# Replacing residues in a minibinder against RimM

The target is ribosome maturation factor RimM from Flavobacteriales: MTKEDCFELGVISKTFSFRGEVILYIDSDQPEHYYNMDMILLEINKKLVPFFIEESKVHKVNQLRVKFDNVADETDAKRLTKKKVFLPLAALPELEDDQFYYHEIIGFTLVDQDDNKVGEILEYIDNAVNPMLEVSYNGKEALIPYNDNSHIAINKKDRELKVEIPEGLLAIYE

The starting design is a 75-residue helical minibinder: MSPRERMLADAREVTRELLQEDPGLAFIVYEQFQRYFDPEFRPRLRALFPEDVREAIGAGSEAVLEAYRRWLASQ

The two are predicted to dock like this:
Amino acid sequence: MTKEDCFELGVISKTFSFRGEVILYIDSDQPEHYYNMDMILLEINKKLVPFFIEESKVHKVNQLRVKFDNVADETDAKRLTKKKVFLPLAALPELEDDQFYYHEIIGFTLVDQDDNKVGEILEYIDNAVNPMLEVSYNGKEALIPYNDNSHIAINKKDRELKVEIPEGLLAIYE
Amino acid sequence: MSPRERMLADAREVTRELLQEDPGLAFIVYEQFQRYFDPEFRPRLRALFPEDVREAIGAGSEAVLEAYRRWLASQ
């Protein structure tokens, strides 16, 4: 499993006990979604290594106390500190029909405000000032502004994202 | 290559690298991967360790580390 199939959840921040427990920091706005995990992936030498959770308890809102299988004492637990924690993308919480994760829309068809199919979404460019969708259009890679104001609708069944496209923008790519 | 075969290849590479860098972590990583694979693949991971070290695996992590240090000294 590669990092491309996963998302970074957080980091092993420190050891917790003589029993080999660690504190897992959860870098999420909704950490409670991750309180009951059976397994995580640790990044070691640029590879993702599965670590199986024997038991876990909430330590603080964004901190989970974890006992891994076969991590027996503090010396072993210390070897895991500062390592990044990943989960498969499939482990992300399921969203409502009108919500999505940005990775989900890669491969969707972009549709304009008049229901014209524009092309396939190739990438989401997370620019804090000017977020963009990269779309395959007319044999070219068109950059389409995308934000809360231009978003119209998403149809996950039909794999379509409907967006208000500025007048004249597509003509640049023709 | 199947997803299982690719994971075994990654497991072998990480374990081999860690044996040079941090043998204690190598053993912990081996134990996690060993659980992940069925019995038919486990001997392939175990074979990454020197013979003296392989015999120590059943005795725990401190025994493994001690056997590994002795193996290094004999090289």
């Amino acid at each position: 499993m590669t990092k491309e199939d996963c998302f970074e959840l957080g980091v092993i921040s420190k050891t917790f006990s003589f029993r080999g427990e660690v504190i897992l920091y959860i870098d999420s706005d909704q950490p409670e979604h991750y309180y009951n995990m059976d397994m995580i992936l640790l990044e070691i030498n640029k590879k993702l290594v599965p670590f199986f959770i024997e038991e876990s308890k909430v330590h603080k809102v964004n901190q989970l106390r974890v006992k891994f299988d076969n991590v027996a004492d503090e010396t072993d637990a210390k070897r895991l500190t500062k390592k990044k924690v990943f989960l498969p993308l499939a482990a992300l919480p399921e969203l409502e029909d009108d919500q999505f994760y940005y990775h989900e829309i890669i491969g969707f068809t972009l549709v304009d405000q008049d229901d014209n199919k524009v092309g396939e979404i190739l990438e989401y460019i997370d620019n804090a000032v000017n977020p963009m969708l990269e779309v395959s259009y007319n044999g070219k890679e068109a950059l389409i502004p995308y934000n809360d104001n231009s978003h119209i609708a998403i149809n996950k069944k039909d794999r379509e994202l409907k967006v208000e496209i500025p007048e004249g923008l597509l003509a640049i790519y023709e | 290559m199947s997803p299982r075969e690719r994971m075994l290849a990654d497991a072998r590479e990480v374990t081999r690298e860690l044996l040079q860098e941090d043998p204690g972590l190598a053993f912990i990583v081996y134990e996690q991967f060993q659980r992940y694979f069925d019995p038919e693949f486990r001997p392939r991971l175990r074979a990454l360790f020197p013979e003296d070290v392989r015999e120590a695996i059943g005795a725990g992590s401190e025994a493994v580390l001690e056997a590994y240090r002795r193996w290094l000294a004999s090289q």

The site centres on target strands that display the hydrophobic residues I44, V49, P50, F51 and F52, bordered by the target's polar N45, K47, D69, N70, D76 and R79. The binder's first helix lies along target I44, N45 and K47, while its second covers the hydrophobic patch. All structures and binding outcomes here are computed, not measured in a laboratory.

Each candidate is made from the template, the best design so far, and compared with it. Residues belong to the binder unless identified as the target's.

## L18->A/I28->V/E31->Q

The L18->A/I28->V/E31->Q candidate is predicted to bind less strongly than the template. L18 rests against target I44, whereas alanine only grazes target N45. V28 still meets target F51 and D76, and Q31 still meets target N70. Elsewhere, new salt bridges form and V14 reaches target I44, but E21 loses its hydrogen bond to target N45 and V29 leaves target V49. The smaller side chains may loosen the fit, though no single replacement can be blamed.

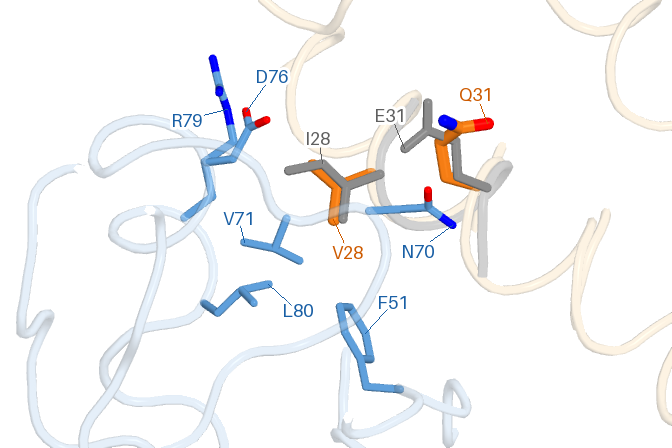
I28->V/E31->Q near target F51, N70 and D76, with old side chains gray, new ones orange and target residues blue. Throughout, dashed lines are the polar contacts of just the one model drawn; the text counts only contacts that most of the models share.

## R35->P

Were the binder to take on R35->P, the predicted result would be a large loss of binding. R35, in the second helix, lies against target F52 and forms a salt bridge with target D69. With proline, no reliable bound arrangement emerges. Proline removes the charge and cannot donate a backbone hydrogen bond, so it probably disturbs the helix too.

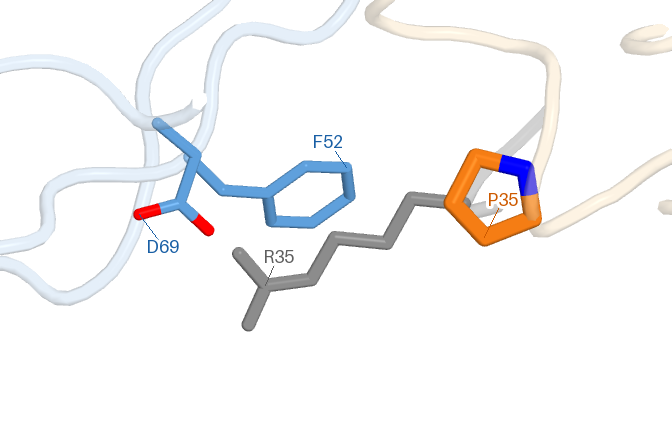
R35->P beside target F52 and D69.

## Y36->F

For Y36->F, the computed verdict is destabilizing for binding. This second-helix ring keeps its contacts with target P50 and F52 and adds target M39, so the contacts do not explain the loss. The missing hydroxyl may suit a partly exposed position.

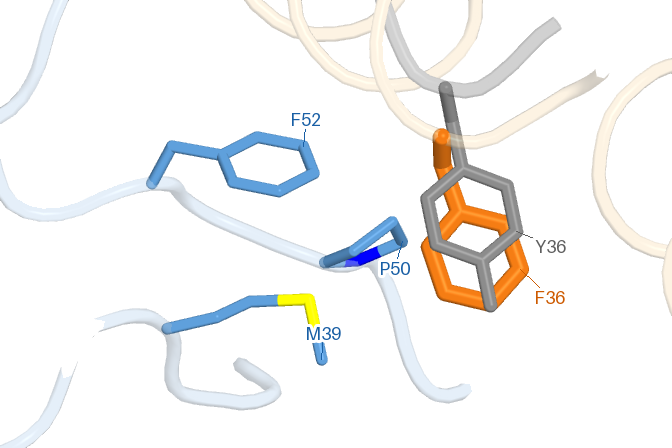
Y36->F beside target M39, P50 and F52.

## D10->F/L25->Y

Predicted binding after D10->F/L25->Y is greatly reduced. In the template, D10 in the first helix touches target K47, and L25 in the second sits against target I44 and R79. The candidate cannot be placed on the target with confidence. Either bulky ring might crowd the interface, and phenylalanine also removes a negative charge near the lysine.

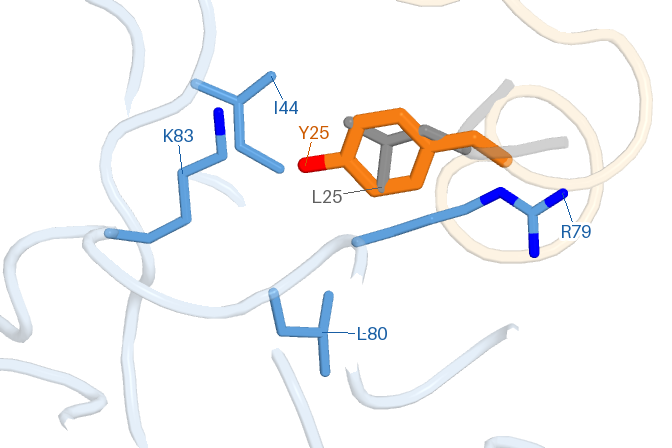
L25->Y near target I44, R79, L80 and K83.

## Q32->M/R35->L

As a result of Q32->M/R35->L, predicted affinity decreases. These second-helix positions still touch target F51 and F52, respectively. However, Q32's hydrogen bonds to the backbone of target F52 and D69 vanish, as does R35's salt bridge to target D69. Hydrophobic contact seems a poor substitute for these bonds, even though D10 gains a salt bridge to target K47.

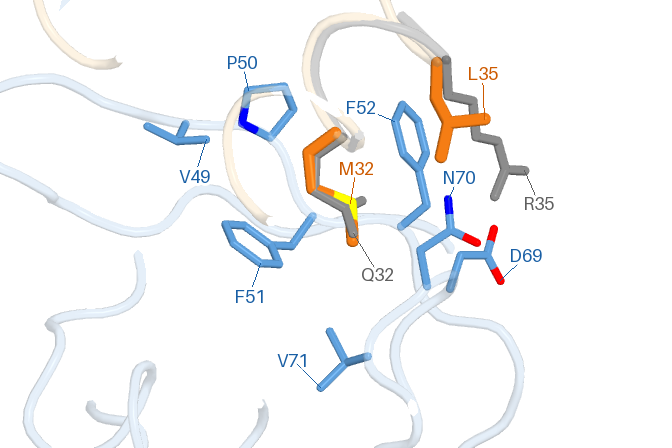
Q32->M/R35->L near target F51, F52 and D69.

## L25->Q/F33->P

L25->Q/F33->P strongly destabilizes the modelled complex. L25 normally meets target I44 and R79, and F33 covers target V49 and P50, but the candidate has no dependable binding geometry. A proline within the second helix is a plausible cause, although the polar glutamine may contribute.

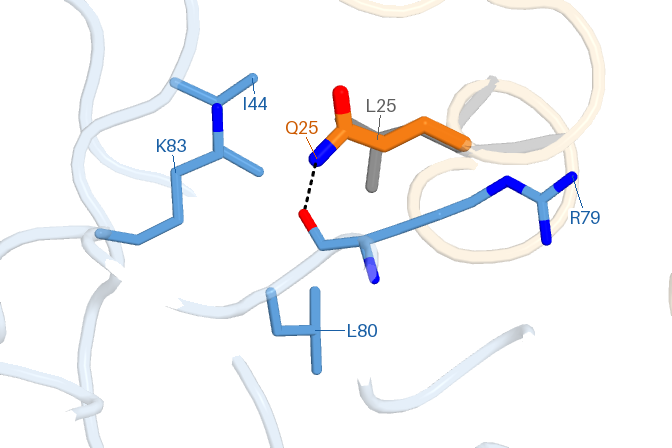
L25->Q near target I44, R79, L80 and K83.

## V14->M

The V14->M candidate is expected to bind less strongly than the template. From the first helix, valine touches target K47, and methionine reaches target V49 as well. The contacts leave the loss unexplained, though holding a long, flexible side chain still may cost more than the extra reach returns.

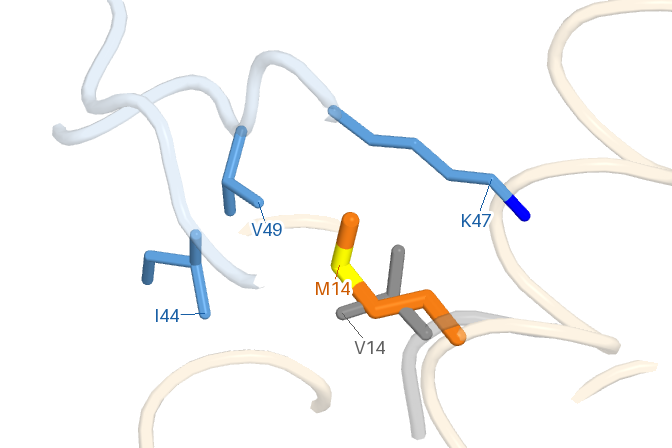
V14->M beside target I44, K47 and V49.

## T15->L/F33->Y

With T15->L/F33->Y, the predicted result is an improvement in binding. Y33 covers target V49 and P50 as phenylalanine does, and position 15 in the first helix has no lasting target contact before or after. D10 gains a salt bridge to target K47, but that also appears in weaker candidates. Leucine may steady the helix, or the hydroxyl may suit the interface edge. Both replacements enter the template.

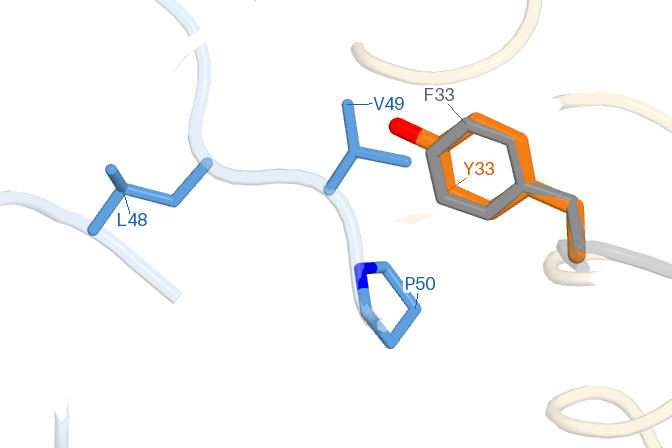
F33->Y beside target L48, V49 and P50.

## P3->E/D10->E/P43->A

For P3->E/D10->E/P43->A, the computed verdict is stabilizing for binding. Position 3 in the first helix, previously free of the target, now hydrogen-bonds to the backbone of target M1. E10 touches target K47 but loses the salt bridge, and position 43 in the third helix stays outside the interface. M7 gains contact with target P50, and L25 with target I44. The new contacts or the removal of helical prolines could account for the gain. All three replacements carry forward.

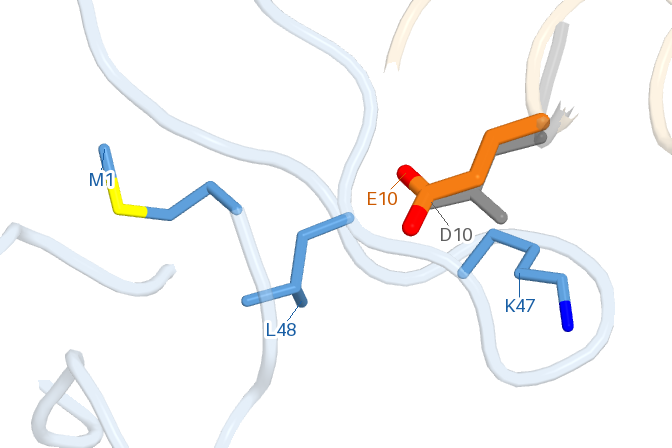
D10->E near target M1, K47 and L48.

## E3->R/M7->I

Predicted binding after E3->R/M7->I is sharply reduced. R3 loses the hydrogen bond to target M1, and I7 loses methionine's contacts with target M1 and P50. The binder shifts, bringing E13 against target K47 but taking V29 off target F51 and Y36 off target P50. The start of the first helix may therefore help position the second.

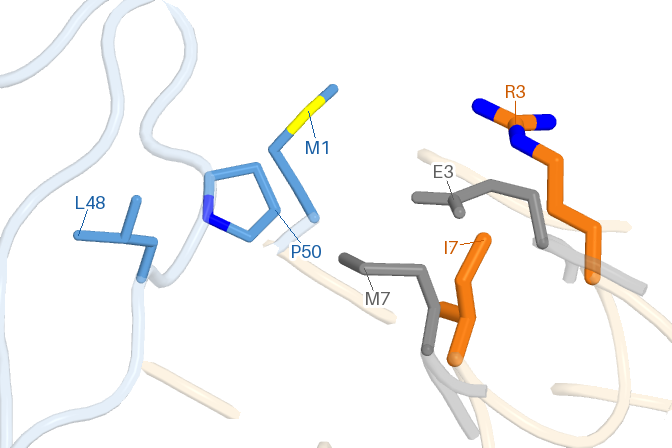
E3->R/M7->I near target M1, L48 and P50.

## Y68->R

As a result of Y68->R, modelled affinity falls. Y68 in the fourth helix has no persistent target contact, whereas arginine forms a salt bridge with target D76. Meanwhile, M7 leaves target P50 and E13 loses its salt bridge to target K47. The new ion pair apparently fails to offset changes elsewhere.

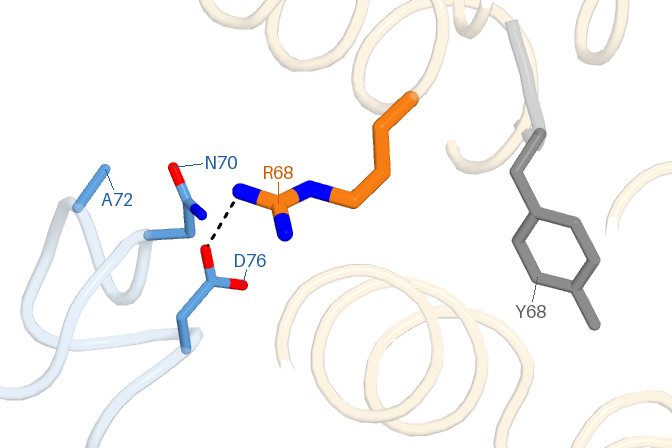
Y68->R near target N70, A72 and D76, with the old binder overlaid on the new pose.

## P50->E

The binder replacement P50->E stabilizes the predicted complex. Neither residue at this third-helix position contacts the target steadily. The other changes look unhelpful: R70 approaches the likewise positive target R79, M7 leaves target P50, and L25 leaves target I44. The contacts thus offer no explanation, and the benefit may lie in the binder's own fold. This candidate becomes the template.

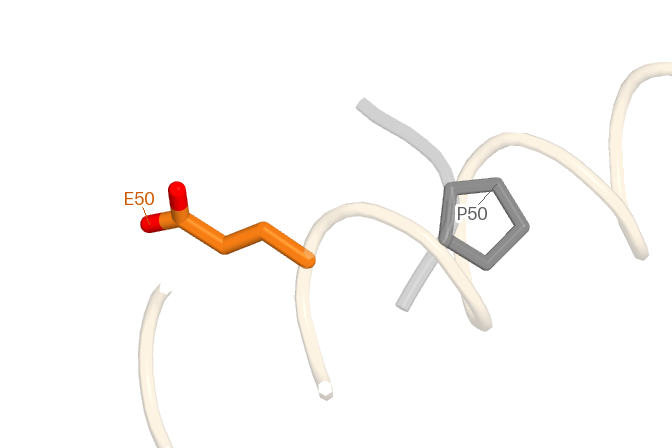
Binder P50->E, with the old binder overlaid on the new pose and no target residue near enough to draw.

## Y33->L/R35->Q

The Y33->L/R35->Q candidate is predicted to bind more weakly than the template. L33 keeps target P50 but loses target V49. Q35 stays against target F52, with a hydrogen bond to target D69 in place of the salt bridge. Although Y36 gains target M39, the lost ring, the lost charge or both seem to matter more.

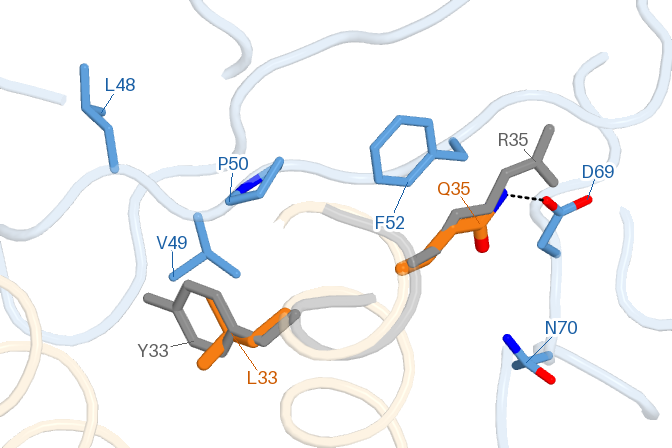
Y33->L/R35->Q near target V49, P50, F52 and D69.

## L25->N

Were the binder to adopt L25->N, a loss of binding would be expected. Both side chains touch target R79, so a change of partner is not the explanation. Leucine probably suits the nonpolar stem of that arginine better than a short amide does.

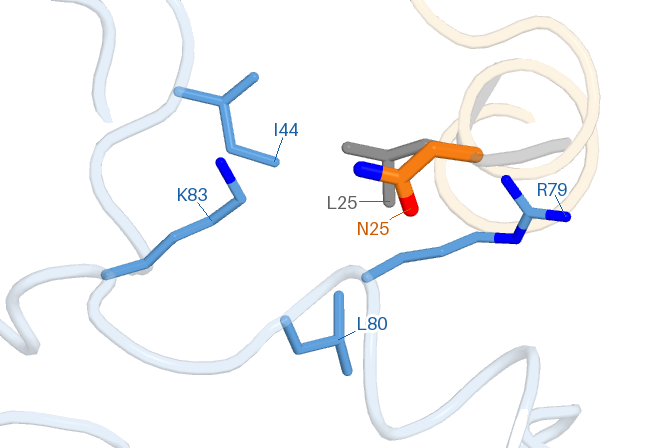
L25->N near target I44, R79, L80 and K83.

## Y36->T

For Y36->T, the computed verdict is weaker binding. Tyrosine spans target P50 and F52, while threonine makes no lasting target contact. It is probably too short to reach this part of the patch.

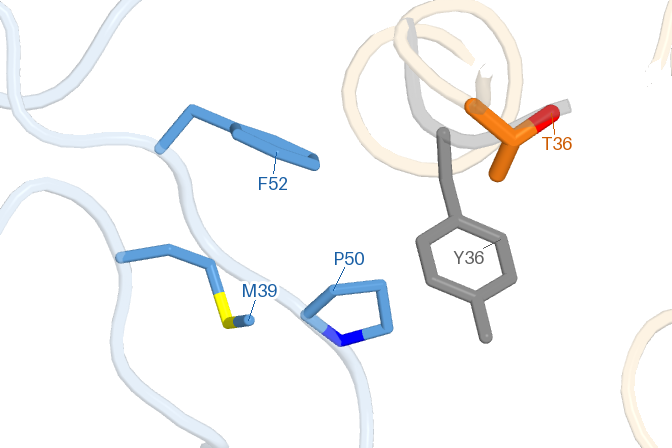
Y36->T near target M39, P50 and F52.

## V29->T/Y36->K/R70->I

Predicted binding after V29->T/Y36->K/R70->I is reduced. V29 in the second helix sits against target V49 and F51, whereas threonine only brushes these and target I44. K36 retains contact with target P50 and F52, and I70 in the fourth helix removes the like-charge encounter with target R79. Any relief is probably outweighed by placing more polar side chains on the hydrophobic patch, though the effects cannot be separated.

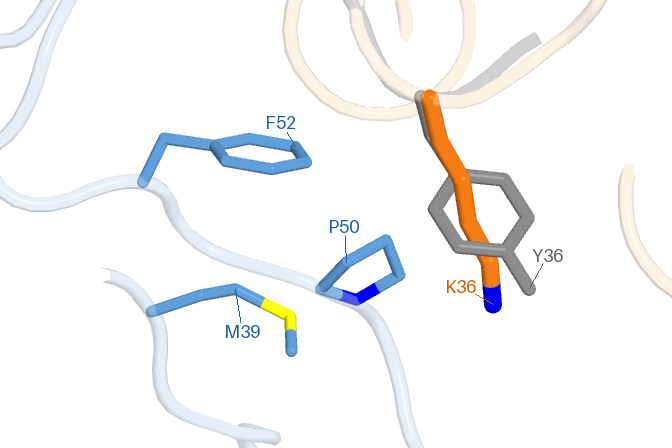
Y36->K beside target M39, P50 and F52.

## The resulting design

The best design overall carries P3->E/D10->E/T15->L/F33->Y/P43->A/P50->E and is predicted to bind far better than the start, with a confidently modelled interface.

Its sequence is: MSERERMLAEAREVLRELLQEDPGLAFIVYEQYQRYFDPEFRARLRALFEEDVREAIGAGSEAVLEAYRRWLASQ

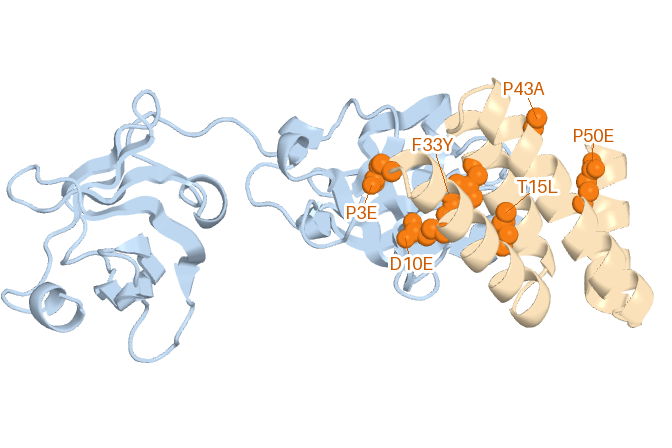
The final complex, with the target pale blue, the binder pale orange and side chains that differ from the start as orange spheres.

## What RimM wants from a binder

The predictions favor a second helix that covers the target's strands with nonpolar and aromatic side chains: I28 and V29 at target F51, Y33 over target V49 and P50, and Y36 over target P50 and F52. Single replacements support tyrosine over phenylalanine or threonine at 36, leucine over asparagine at 25, and, in the first helix, valine over methionine at 14. The favored design also keeps L18 against target I44.

Around this patch, it supplies polar partners: Q32 for the backbone of target F52 and D69, R35 for the charge of target D69, E13 for target K47, E17 and E21 for target N45, and D22 for target R79.

The predictions argue against prolines in the second helix, shrinking the hydrophobic contacts or making them polar, and exchanging the Q32 and R35 pair for nonpolar residues. They favor keeping E3 and M7 together, and suggest that replacing a helical proline can help even away from the interface.